Student: The target is a CARDB domain-containing protein from a Planctomycetota bacterium: MYNQAASRQSVTNGTNQFSPAMPMSGANTVRASVTVYNLGGATSLTVTFQSSNDLQNWMSETADTGFVVGTAFTAARTISNAYVRLMYTVVGTGTLVCAADVYSSQQ

The starting nanobody, numbered sequentially along its chain, is: EVQLVESGGGLVQAGGSLRLSCVASGISIRGELLAWYRQPPGNERDWVATIIGGKIHYADSVKGRFTVSRDNAKNTLYLQMNSLEPEDTATYYCWDAPEDIWGQGTLVTVSS

Folding the sequences together gives this model.
Amino acid sequence: MYNQAASRQSVTNGTNQFSPAMPMSGANTVRASVTVYNLGGATSLTVTFQSSNDLQNWMSETADTGFVVGTAFTAARTISNAYVRLMYTVVGTGTLVCAADVYSSQQ
Amino acid sequence: EVQLVESGGGLVQAGGSLRLSCVASGISIRGELLAWYRQPPGNERDWVATIIGGKIHYADSVKGRFTVSRDNAKNTLYLQMNSLEPEDTATYYCWDAPEDIWGQGTLVTVSS
Repeated sequence: MYNQAASRQSVTNGTNQFSPAMPMSGANTVRASVTVYNLGGATSLTVTFQSSNDLQNWMSETADTGFVVGTAFTAARTISNAYVRLMYTVVGTGTLVCAADVYSSQQ
Repeated sequence: EVQLVESGGGLVQAGGSLRLSCVASGISIRGELLAWYRQPPGNERDWVATIIGGKIHYADSVKGRFTVSRDNAKNTLYLQMNSLEPEDTATYYCWDAPEDIWGQGTLVTVSS
């Protein structure tokens, strides 16, 4: 299953940005393709899957780090909660621009 | 509740050293995305360093002088600051990115 988490997301250092929540809908595995269009002075982008059952309390999976200009995939993450989202975090300074697409499956 | 408490700031002469601590409660810092920032007097908050997983990234201005470490048993993040310069004068903050929580800061003053 495919969900576009962001098409052109600005992410500024010292804050987080989040995708909309996406229902797992019986899936238990997620992975994202992450595209960084420009780093805007940042060192890299870190992308973290977060999951929740109540859309209020979120737990983080292991973060995927080191995204630079271009497209790369996160590791696959096992999700037992009902909802998932991405958290975008800048490493370094400045503001970067990225996109992300989430793929979910059942194992 | 999640809290971060910085300590270890003070007055130090140029060339000196200080170790800052950031004690976390309400979260485990193991594997957590954590950062040090600083705010010089009258200026905006600047990035100092980030630790995520096994990787540590430093601002160019502090590379080779500052070292980040983590003690998971004490739930504490450290910033070892060596070869301090007057421009390192600032209030130092730790930031927990996932919870978007900042500590209250600890003041470091480096005299010339």

Tutor: All the structures and outcomes here come from computer prediction, with no assay behind them.

Student: What does P98K do to the binder?

Tutor: Computed binding goes down. Pro98, in CDR3, rests against the target's Met87. Lysine trades that compact ring for a long, charged chain, which may fit poorly, though the variant has no reliable pose to confirm it.

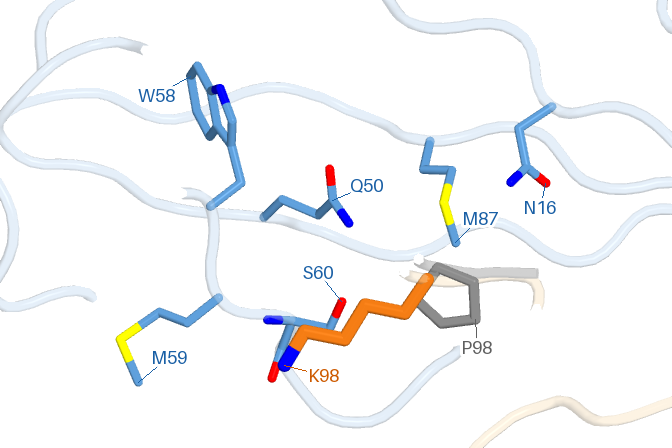
P98K laid onto the earlier pose near target Met87 and Ser60, with the old side chain gray, the new one orange and target residues blue. In every panel, a dashed line is a polar contact in that particular model; the text goes by what most predictions agree on, which may be fewer bonds.

Student: What about L33M?

Tutor: It underperforms in silico. Leu33, in CDR1, lies against the target's Thr46 and Thr89. Methionine is also hydrophobic, but its flexible chain may fill that space less firmly. Its placement is uncertain.

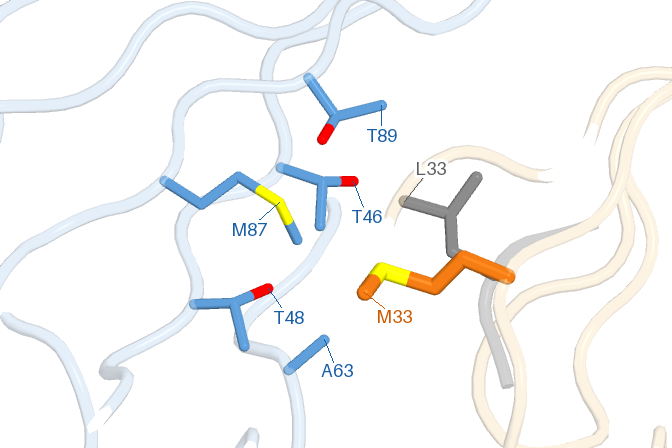
L33M beside target Thr46 and Thr89.

Student: And E32H?

Tutor: This variant is far more likely to bind, by the model, and becomes the parent sequence. The mutation removes a negative charge from CDR1, but neither Glu32 nor His32 touches the target consistently, so the contacts don't explain the gain.

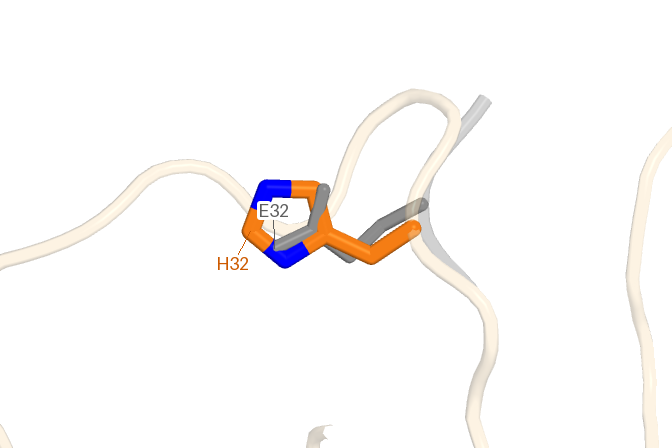
E32H, with no target residue close enough to draw.

Student: How do W95S and D100N fare together?

Tutor: Computed binding falls steeply, leaving no dependable pose. In the parent's CDR3, Trp95 covers the target's Gly14, Thr15, Asn16 and Thr89, while Asp100 only grazes Asn16. Losing the broad tryptophan ring is a plausible cause, but the two mutations aren't separated.

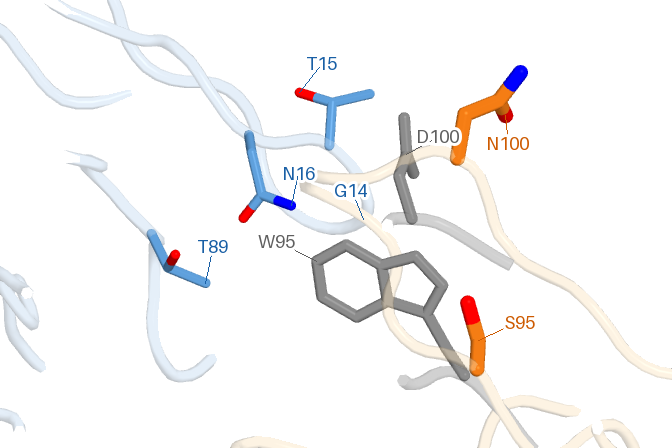
W95S and D100N laid onto the earlier pose, near target Gly14, Thr15, Asn16 and Thr89.

Student: What happens with I52R?

Tutor: It underperforms badly in silico. Ile52, in CDR2, sits against the target's Ala63 and Thr65. With arginine, the binder docks differently: Arg52 meets the target's Gln4 and Ala99, hydrogen-bonds to the backbone of Ala6 and Ser7, and forms a salt bridge with Asp101. A long, charged side chain probably suits the original site poorly, and the new contacts don't compensate.

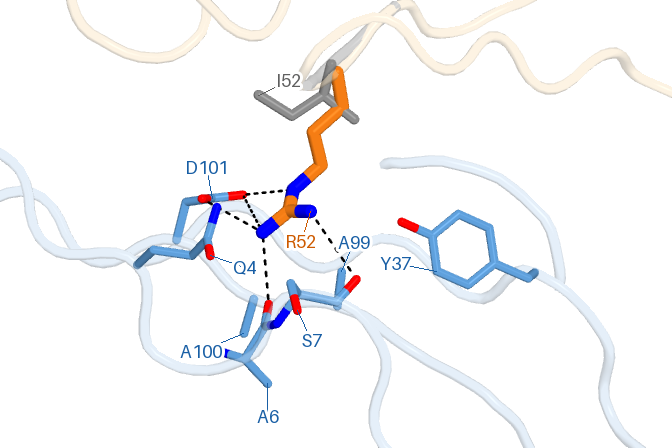
I52R with the old binder laid onto the new pose, near target Gln4, Ala6, Ser7, Ala99 and Asp101.

Student: What does P98D give?

Tutor: A variant much less likely to bind, by the model. Aspartate replaces the rigid ring beside the target's Met87 with a negative charge, and the model cannot settle on a complex. This parent seems to tolerate the swap poorly.

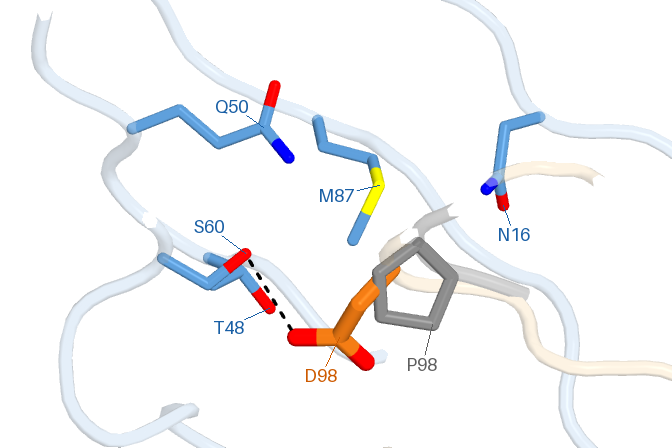
P98D near target Ser60 and Met87.

Student: And D100E?

Tutor: Computed binding drops sharply, and the docking becomes uncertain. Glutamate keeps the charge and adds just one methylene group. Since Asp100 only brushes the target's Asn16, the contacts don't account for so large a loss.

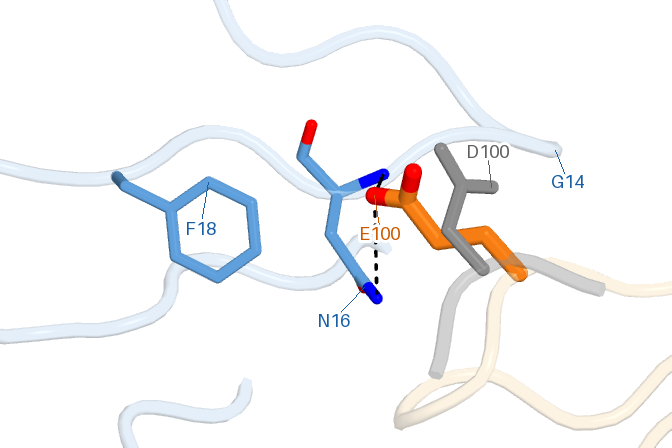
D100E near target Gly14, Asn16 and Phe18.

Student: Suppose T50I is combined with P98N?

Tutor: The pair underperforms heavily in silico, with no trustworthy pose. The binder's Thr50, in CDR2, touches the target's Val91, and isoleucine adds bulk there while removing a hydroxyl. Asparagine puts a polar group beside the target's Met87. Either could be responsible.

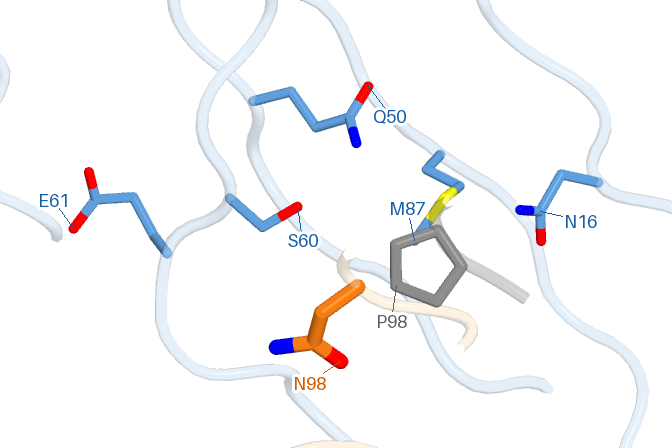
P98N, one of the pair, near target Ser60 and Met87.

Student: How about I52T?

Tutor: By the model, it is far less likely to bind. Threonine keeps isoleucine's branching but is smaller and more polar. The contact with the target's Ala63 and Thr65 may need a nonpolar surface, although no firm pose shows this.

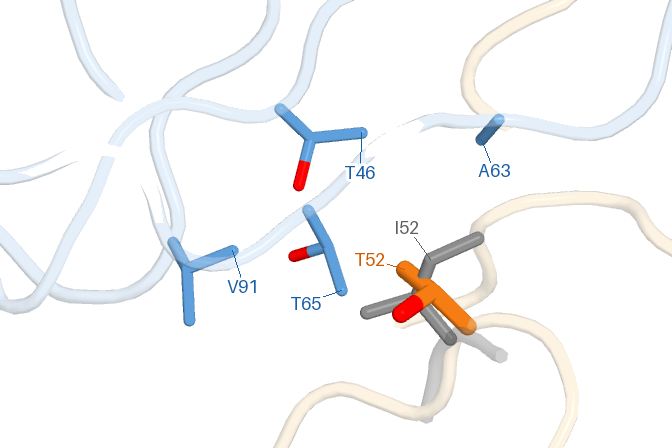
I52T near target Ala63 and Thr65.

Student: What comes of T50F with I52S?

Tutor: Computed binding goes down a long way, and the binder's position is unresolved. Phenylalanine might crowd the target's Val91, while serine offers little hydrophobic surface to Ala63 and Thr65. Their shares of the loss are unknown.

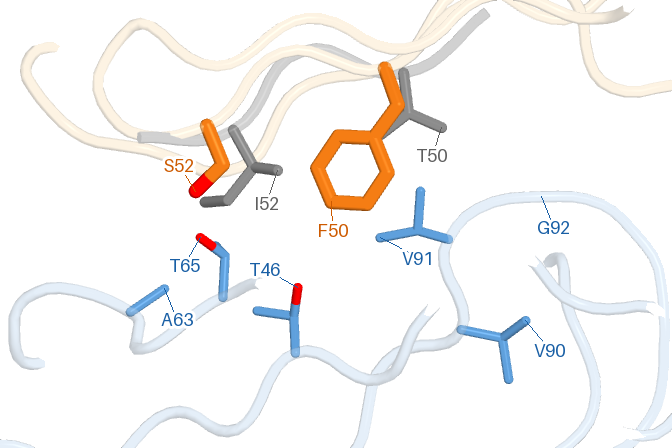
T50F and I52S near target Ala63, Thr65 and Val91.

Student: And T50N alone?

Tutor: It underperforms by a wide margin in silico, without a reliable pose. Threonine has a methyl group to offer the target's Val91, whereas asparagine brings a polar amide. Together with the isoleucine and phenylalanine variants, this suggests a position particular about size and shape.

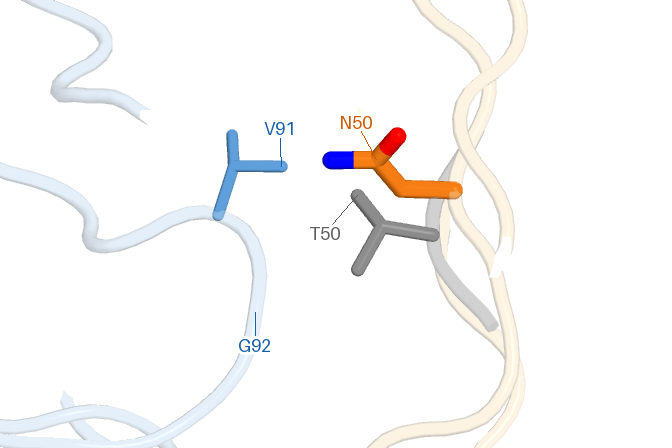
T50N beside target Val91 and Gly92.

Student: What is the effect of L33G?

Tutor: The model finds it much less likely to bind and cannot place it securely. Glycine removes the side chain that reaches the target's Thr46 and Thr89, probably leaving a gap and loosening CDR1.

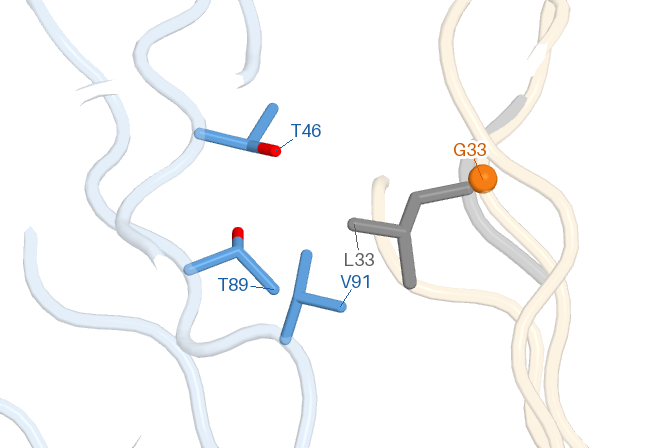
L33G laid onto the earlier pose, near target Thr46, Thr89 and Val91.

Student: What about L33Q plus A97G?

Tutor: Computed binding plunges, and no convincing pose emerges. Glutamine brings polarity where leucine meets the target's Thr46 and Thr89. The binder's Ala97 hydrogen-bonds through its backbone to the target's Asn16; glycine could keep that bond but may make CDR3 floppier. Neither effect is isolated.

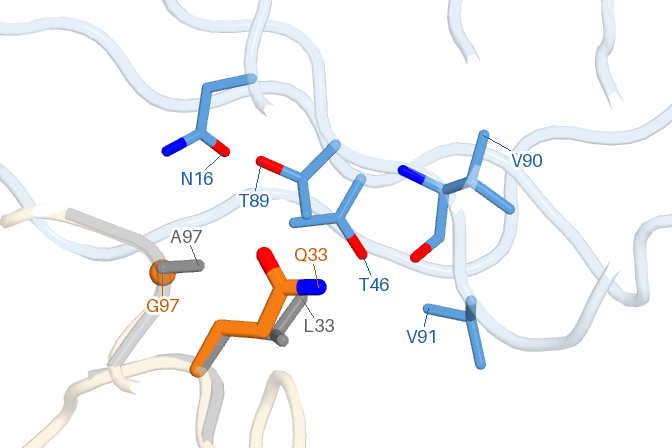
L33Q and A97G laid onto the earlier pose, near target Asn16, Thr46 and Thr89.

Student: And L33F?

Tutor: It outperforms in silico and is carried forward in the parent sequence. Phe33 keeps the contacts with the target's Thr46 and Thr89 and also reaches Val90 and Val91. A broad, rigid ring probably covers this strand surface better. Elsewhere, the binder's Asp100 now rests against the target's Asn16, while Trp95 loses touch with Asn16 and Thr89.

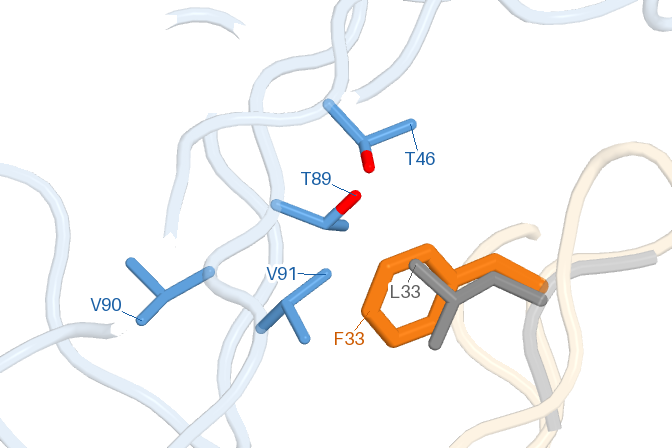
L33F beside target Thr46, Thr89, Val90 and Val91.

Student: How does I52N with W95N do?

Tutor: It is far less likely to bind, by the model, and its docking is unclear. Polar amides replace both the isoleucine against the target's Ala63 and Thr65 and the tryptophan over Gly14 and Thr15. Lost nonpolar surface could matter at either site.

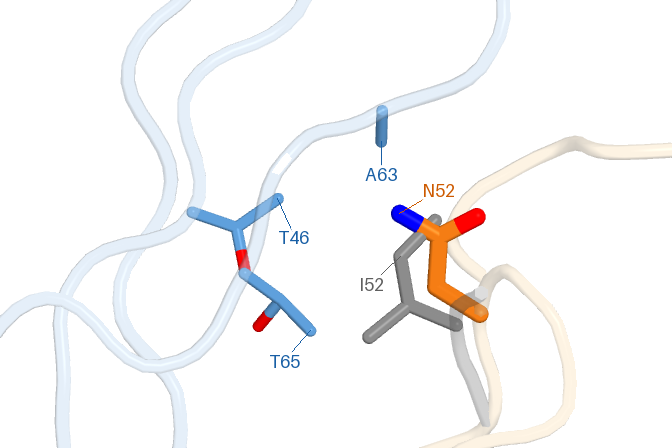
I52N, one of the pair, laid onto the earlier pose near target Ala63 and Thr65.

Student: What about I52V with P98D?

Tutor: Computed binding goes up, and both mutations join the parent sequence. Val52 keeps the contact with the target's Thr65 but gives up Ala63. Valine is shaped like threonine without the hydroxyl, which fits a nonpolar preference here. Asp98 still touches the target's Met87 and adds a hydrogen bond to Ser60. Yet P98D alone fared very poorly before Phe33 and Val52 were present, so its effect seems to depend on context, and neither mutation can take sole credit.

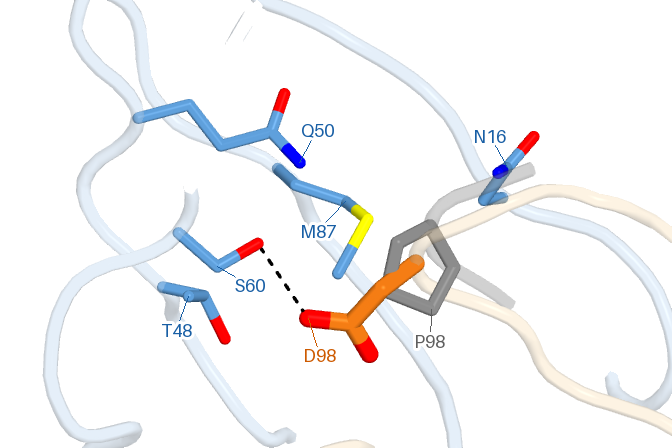
P98D, one of the pair, near target Ser60 and Met87.

Student: And F33M?

Tutor: That variant underperforms in silico, so Phe33 stays. Met33 still meets the target's Thr46 and Thr89 but no longer reaches Val90 and Val91, supporting the idea that the ring's wider coverage helps.

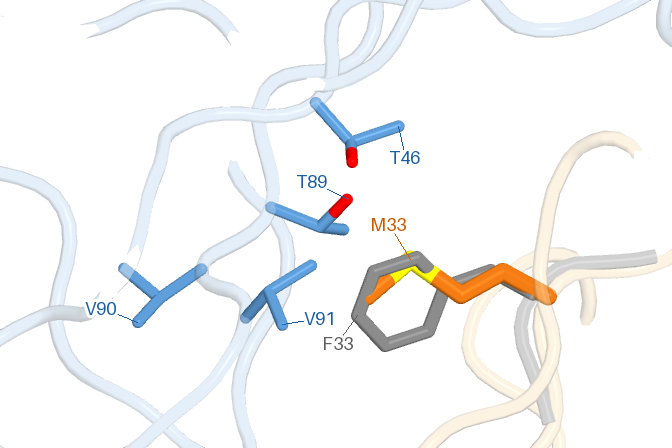
F33M beside target Thr46, Thr89, Val90 and Val91.

Student: Which design comes out best overall?

Tutor: The one carrying E32H, L33F, I52V and P98D. By the model, it is far more likely to bind than the starting nanobody, and its interface is confidently predicted: EVQLVESGGGLVQAGGSLRLSCVASGISIRGHFLAWYRQPPGNERDWVATIVGGKIHYADSVKGRFTVSRDNAKNTLYLQMNSLEPEDTATYYCWDADEDIWGQGTLVTVSS

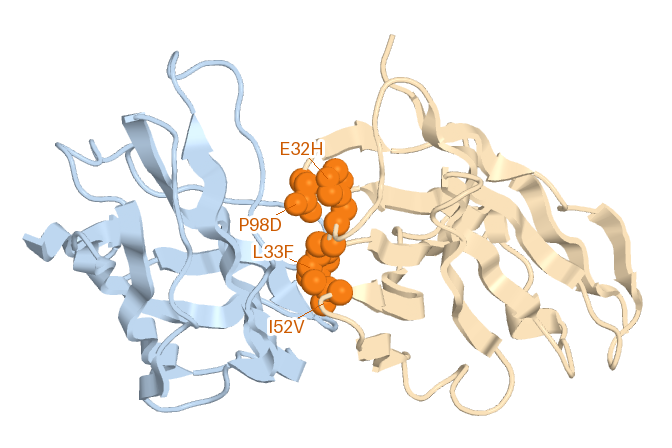
The final complex, with the target pale blue, the binder pale orange and side chains that differ from the start as orange spheres.

Student: So what does this target want from a binder?

Tutor: The predictions favor close, largely nonpolar coverage of its strands: an aromatic ring at binder position 33 over Thr46 and Thr89 through Val91, a compact threonine at 50 against Val91, and a branched hydrophobic residue at 52 against Thr65. The binder's His57 and Trp47, never varied, meet the target's Val91 and Gly92.

Along the target's loop from Asn13 to Asn16, the modelled interface uses the binder's Trp95 and Trp102 for cover, with hydrogen bonds from Tyr37 and the backbone of Ala97, and Asp100 against Asn16. Aspartate at binder position 98 can reach the target's Ser60, but is favored only in the variant with Phe33 and Val52. Histidine is strongly preferred to glutamate at 32, despite having no steady contact.

The predictions argue against glycine or flexible chains at 33, polar or charged residues at 52, lysine at 98 and glutamate at 100. They also discourage replacing Thr50 or Trp95, though the evidence for Trp95 comes only from paired mutations.